Researcher: The target is a PqqD family protein from a Xanthomonadales bacterium: MYQINPKVLKTPVEDGKILLLEPKTGMYYELDETSCHIFQLLSQGETSESIVQKLVENYDVSNHQAEEDYQLFLQQLIEKNIVFEG

The starting nanobody, numbered sequentially along its chain, is: DVQLVESGGGLVQPGGSLRLSCAASESIAGLLSLAWYRQGPGEQRELVAVIYLSGMLGYADSVKGRFTISRDNAKNMVYLLMSNLRPEDTAVYYCNREGHGPWGQGTQVTVSS

The predicted pose of the binder on its target:
């Protein structure tokens, strides 16, 4: 189960995008619309399996492609201290 | 190793704009990250902007809203579009994968009236 680092500040911006501030490093991260959707599902406590299924349902992608895209994004969020395994 | 060569620096007035280019010797399409760093006079090298394979972008607080990183996988290029430049942006700018050395020659940006 993955959780959002509660110290990361998020600011919604226009067009469904999110701007994240990681205060330990002072880095700002910009997420596109699809990444924002994944991030929101993570914040709601959704499992990886459920998130991948919702990507397949909402986008024209195969299950394999959705799994690859999700895992790549998740690993980058973990590396940047935005998400951790609880 | 992928060789990365920076270009596009120069002398510019405060408030001006520049676009830096980073040419790669090999395909960049599969690289997990590509980043711009800078080192001003007497300063340590600092991360300025990064673009990840996932499409996530990262920016240092000092440049957020003024600089834009992008890449063109077909041309094996990474770009840094700098706007509203300030004297404190004066530095040698370097392109590399995040967390990697060695460093290239860099490209000098000087912001002066």
């Amino acid at each position: 189960m993955y959780q959002i680092n509660p110290k990361v500040l998020k600011t919604p911006v226009e067009d469904g995008k999110i701007l994240l501030l990681e205060p330990k490093t002072g880095m700002y991260y910009e997420l596109d619309e699809t990444s924002c959707h994944i991030f929101q599902l993570l914040s709601q406590g959704e499992t990886s399996e459920s998130i991948v299924q919702k990507l397949v349902e909402n986008y024209d992608v195969s299950n394999h492609q959705a799994e690859e895209d999700y895992q790549l994004f998740l690993q980058q969020l973990i590396e940047k201290n935005i998400v951790f395994e609880g | 190793d992928v060789q990365l060569v920076e270009s596009g620096g120069g002398l510019v007035q405060p408030g001006g704009s520049l676009r830096l280019s980073c040419a790669a010797s090999e395909s960049i399409a599969g690289l997990l990250s590509l980043a711009w760093y800078r080192q001003g006079p007497g300063e340590q090298r600092e991360l300025v902007a990064v673009i990840y394979l996932s499409g996530m972008l990262g920016y240092a607080d000092s440049v957020k809203g003024r600089f834009t990183i992008s890449r063109d996988n077909a041309k094996n290029m990474v770009y840094l579009l700098m706007s509203n430049l300030r004297p404190e942006d004066t530095a040698v700018y370097y392109c590399n994968r995040e967390g990697h050395g060695p460093w290239g020659q860099g490209t000098q940006v000087t912001v002066s009236s």

Modeller: All structures and outcomes here are computed, not measured, and may not reflect real binding.

Researcher: Is the nanobody a worse binder after V50→Y, L53→F and L57→Q in CDR2?

Modeller: Yes, it is predicted to bind far worse. In the starting baseline, V50 grazes target M27, L53 rests on target L72, and L57 pairs its backbone with target E30. The variant has no reliable pose. The two new rings may crowd the interface, but no single mutation can be blamed.

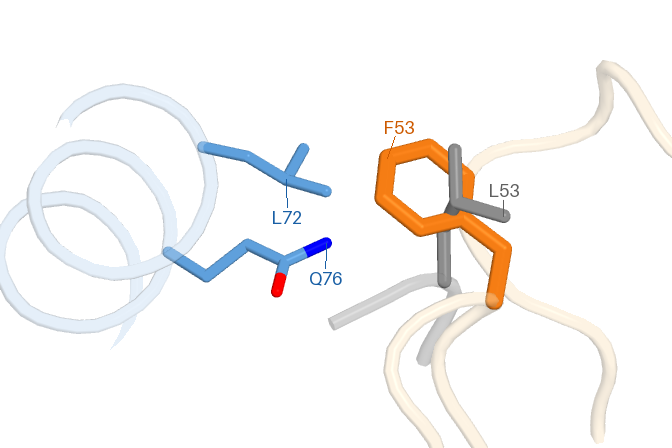
L53→F near target L72 and Q76, overlaid on the earlier pose, with the old side chain gray, the new one orange and target residues blue. Throughout, dashed lines are the polar contacts of just the one model drawn; the description keeps to bonds found in a majority of the models.

Researcher: How should L57→R alone rank against the baseline?

Modeller: About level in predicted binding, so leucine stays. Arginine loses the packing against target E30 but keeps the backbone hydrogen bond, suggesting that the main chain matters most here.

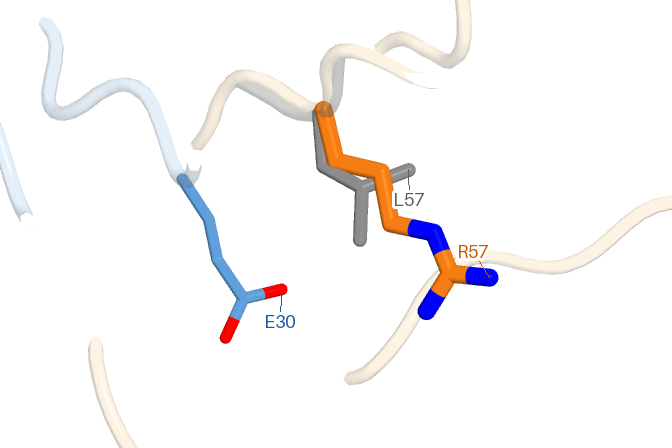
L57→R beside target E30.

Researcher: Is complex formation favoured or disfavoured by S54→I in CDR2?

Modeller: Disfavoured in the prediction, so it is dropped. Isoleucine keeps serine's contacts with target L72 and F73 and adds D69, but cannot hydrogen-bond to Q76. Binder L53 also leaves target L72. These losses apparently outweigh new contacts from binder L32 and the G55 backbone.

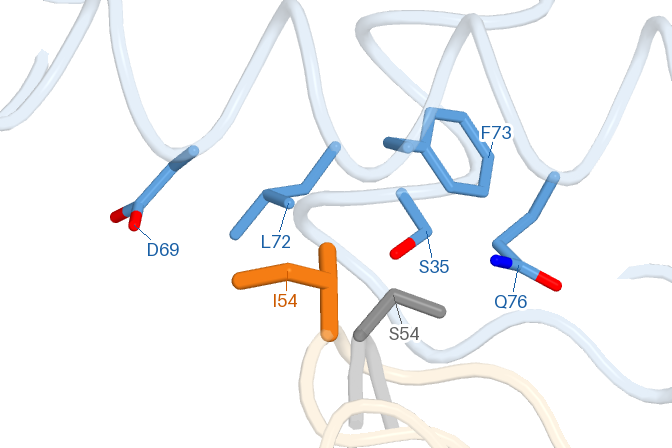
S54→I among target S35, D69, L72, F73 and Q76.

Researcher: Does Y52→W, also in CDR2, make a weaker binder?

Modeller: Yes, far weaker by prediction, with no dependable pose. Tyrosine lies against target Y29, Q76 and K80 and hydrogen-bonds to K80. Tryptophan is larger and lacks the hydroxyl, so it may spoil both the fit and that bond.

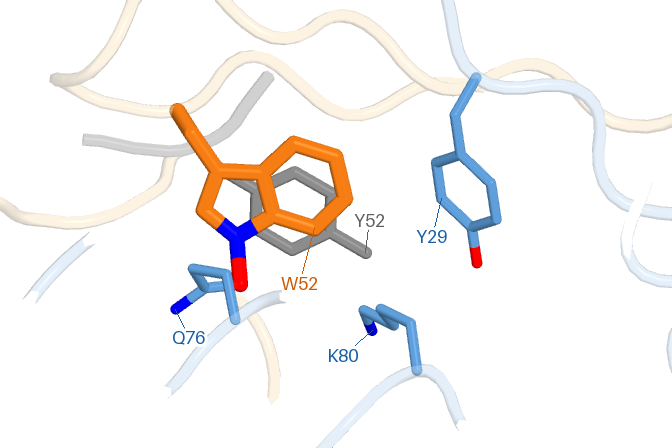
Y52→W with target Y29, Q76 and K80.

Researcher: Is the variant with V50→F, L57→F and G58→R a stronger binder than the baseline?

Modeller: No, it is expected to be far weaker, and its placement is uncertain. Binder G58 sits just off the target strand at M27, Y28 and Y29, where arginine may not fit, though either phenylalanine could also be responsible.

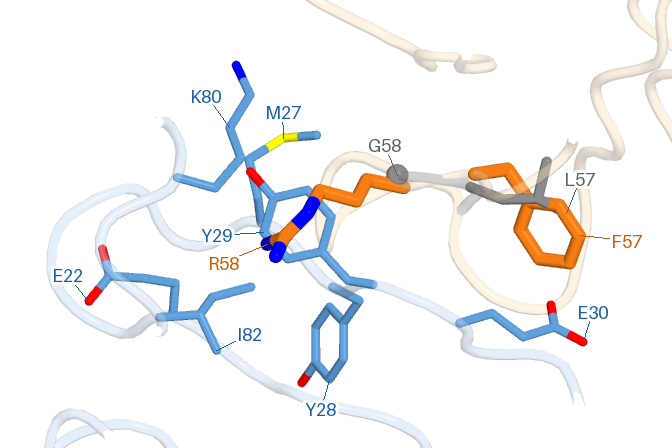
L57→F and G58→R near target M27 to E30, overlaid on the earlier pose.

Researcher: What is the impact of S54→F, L57→N and G58→A on binding strength?

Modeller: Predicted strength increases, and this becomes the baseline. Binder F54 gives up serine's bond to target Q76 but nestles among T34, S35, I38, L55, D69, Y70 and F73, with its backbone bonded to S35. Binder A58 packs against target Y29, N57 keeps the backbone bond to E30, and S33 now bonds to Q76. A ring filling a largely hydrophobic pocket is a plausible explanation, though the mutations are not separated.

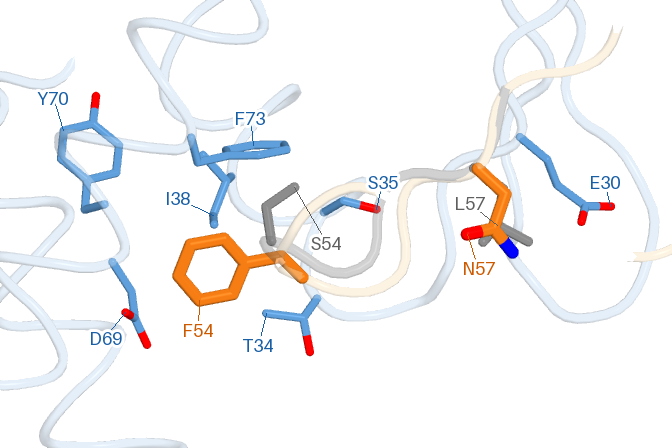
S54→F and L57→N with target E30, S35, I38, Y70 and F73, the old binder overlaid on the new pose.

Researcher: Does the nanobody bind worse after M56→Y in CDR2?

Modeller: Yes, far worse in the model, which cannot settle on a pose. Methionine fits among target Y29, L31, F73 and L77. That greasy patch probably suits a flexible chain better than a rigid ring with a polar tip.

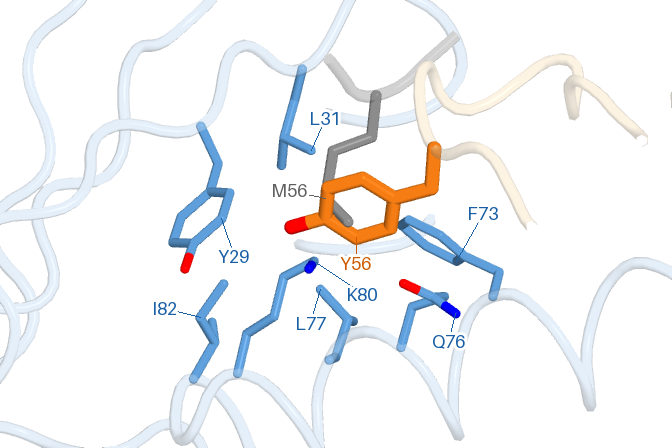
M56→Y among target Y29, L31, F73 and L77.

Researcher: Where does the variant with F54→V, M56→H and N57→M rank?

Modeller: Far below the baseline in predicted binding, without a credible pose. Valine would leave much of the target pocket around I38 and F73 empty, and histidine would bring polarity to methionine's hydrophobic patch. Their separate effects are unknown.

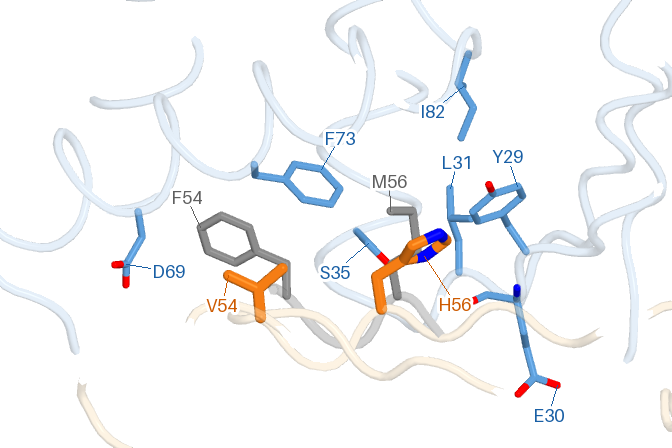
F54→V and M56→H near target Y29, L31, S35 and F73, overlaid on the earlier pose.

Researcher: Do S33→T in CDR1, A58→V and Y59→F favour complex formation?

Modeller: They are predicted to disfavour it strongly, leaving no trustworthy pose. In the baseline, S33 bonds to target Q76, A58 touches Y29, and Y59 pairs backbones with Y28. Branched valine may be too bulky against that strand, but it is not tested alone.

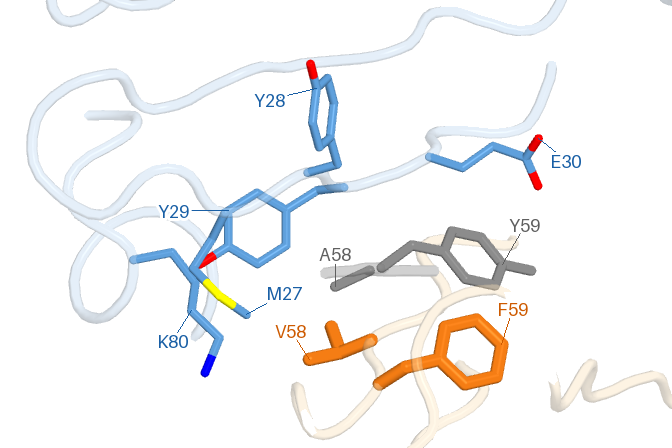
A58→V and Y59→F along target M27 to E30.

Researcher: Does L32→Y in CDR1 weaken binding?

Modeller: No, it is predicted to strengthen it, and Y32 joins the baseline. Both side chains lie against target L72. The ring may cover that helix surface better, but the contacts alone do not explain the gain.

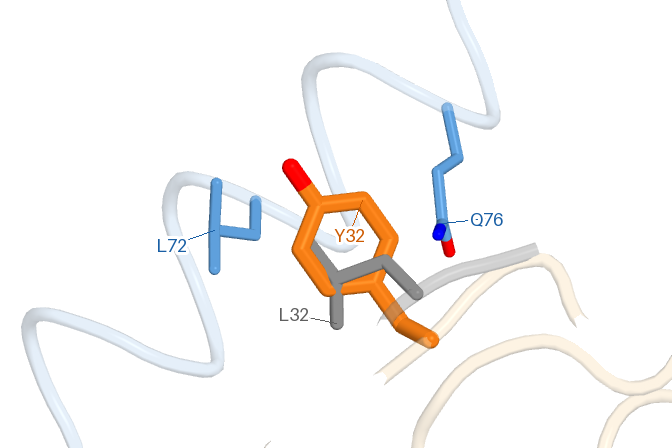
L32→Y beside target L72 and Q76.

Researcher: Is the variant with S33→D, N57→L and, in CDR3, H100→R a stronger binder?

Modeller: Yes, stronger in the prediction, and all three carry forward. Position 33 loses its bond to target Q76, while the backbone of binder Y32 gains one. The restored L57 keeps the backbone bond to target E30. Neither D33 nor R100 touches the target consistently, so the source of the improvement is unclear.

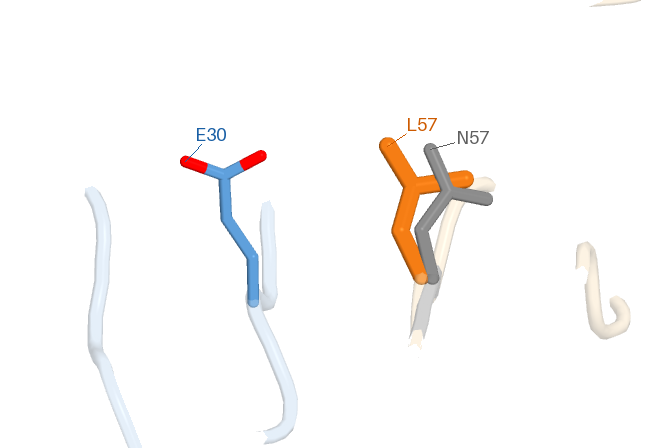
N57→L beside target E30.

Researcher: How do F54→H, L57→P and Y59→S affect binding strength?

Modeller: Computed strength falls sharply, and no convincing pose emerges. Proline lacks the backbone NH and could disrupt pairing with target E30, while histidine is more polar than the ring it replaces in the pocket. Serine may contribute too.

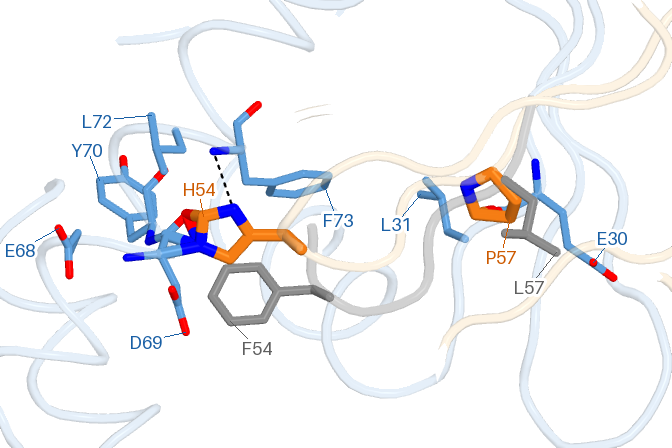
F54→H and L57→P near target E30, D69, Y70 and F73.

Researcher: Is binding worse after L53→M, L57→I and Y59→F?

Modeller: No, it is predicted to be about the same, so the baseline stands. Methionine keeps leucine's contacts with target D69, L72, F73 and Q76, and the backbone bonds to E30 and Y28 persist. Binder F54 loses one bond to target S35, and K64 leaves target L19, at little apparent net cost.

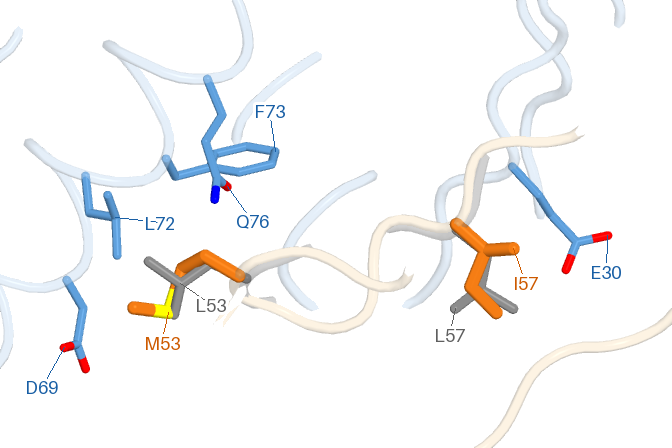
L53→M and L57→I with target E30, D69, L72, F73 and Q76.

Researcher: How should Y52→F, L53→R and A58→R rank together?

Modeller: Far below the baseline in expected binding, with the pose unresolved. Phenylalanine removes the hydroxyl that can bond to target K80, and the arginines put long, charged chains where nonpolar ones meet target L72, F73 and Y29. Any of these could be responsible.

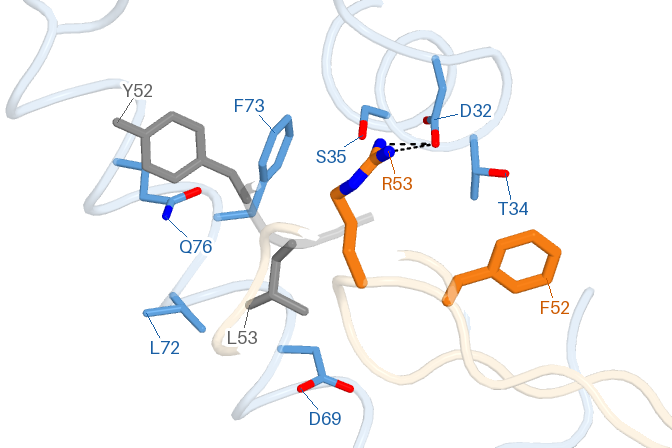
L53→R and Y52→F near target D69, L72, F73 and Q76.

Researcher: Is complex formation favoured or disfavoured by Y32→F, F54→Y and Y59→Q?

Modeller: Neither, by prediction, and the baseline is kept. Binder F32 retains the contacts with target L72 and Q76. Y54 occupies the same pocket, losing one bond to target S35 and gaining one to the Y70 backbone. Q59 still pairs with target Y28, suggesting that this position needs no ring.

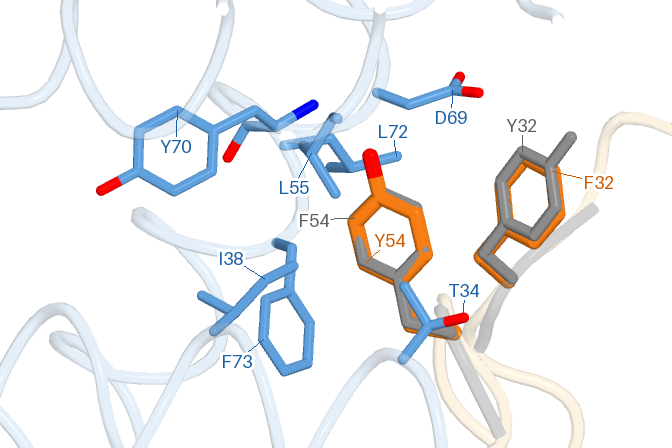
F54→Y and Y32→F with target I38, Y70, L72 and F73.

Researcher: Do L53→S, Y59→R and, in CDR3, E98→N make a weaker binder?

Modeller: Yes, much weaker in the model, with no clear pose. Serine offers little to pack against target L72 and F73, and neutral asparagine cannot keep E98's salt bridge to target K80. Neither loss is separated from the arginine's effect.

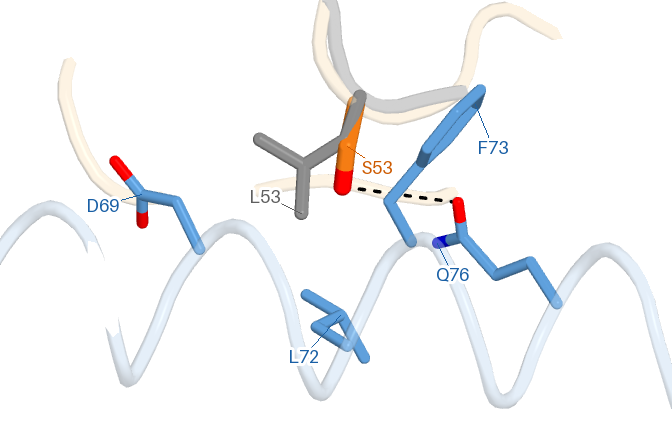
L53→S near target D69, L72, F73 and Q76.

Researcher: Which design is best overall?

Modeller: The one carrying L32→Y, S33→D, S54→F, G58→A and H100→R, with leucine back at 57. It has a confidently modelled interface and is predicted to bind far better than the start: DVQLVESGGGLVQPGGSLRLSCAASESIAGLYDLAWYRQGPGEQRELVAVIYLFGMLAYADSVKGRFTISRDNAKNMVYLLMSNLRPEDTAVYYCNREGRGPWGQGTQVTVSS

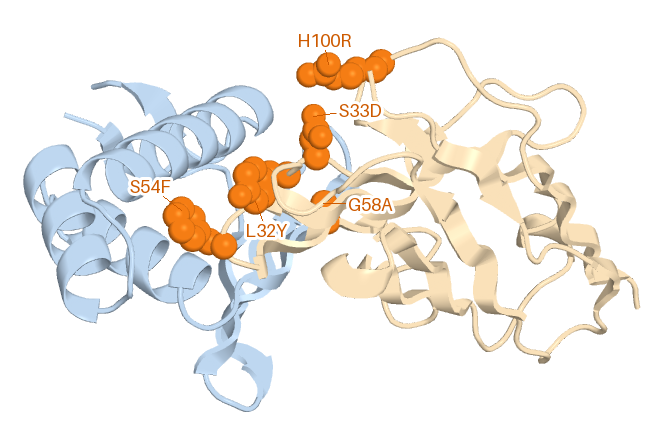
The final complex, with the target pale blue, the binder pale orange and side chains that differ from the start as orange spheres.

Researcher: What does this target want from a binder?

Modeller: The predictions favour a CDR2 that pairs with the target's strand and packs against its helices. On the binder, that means phenylalanine or tyrosine at 54 for the pocket around target I38, Y70 and F73, methionine at 56 for the neighbouring hydrophobic patch, and leucine or methionine at 53. An aromatic residue at 32 suits target L72, while binder Y52 and E98 hold target K80. Binder 57 and 59 bond through their backbones and accept several side chains, and small alanine fits at 58. Framework L47, D61 and K64 add contacts around target L19, M27 and Y28.

The predictions argue against tryptophan at binder position 52, isoleucine at 54 and tyrosine at 56. Bulk at 50 or 58, polar residues at 53 and proline at 57 also look risky, though that evidence comes only from combined mutations.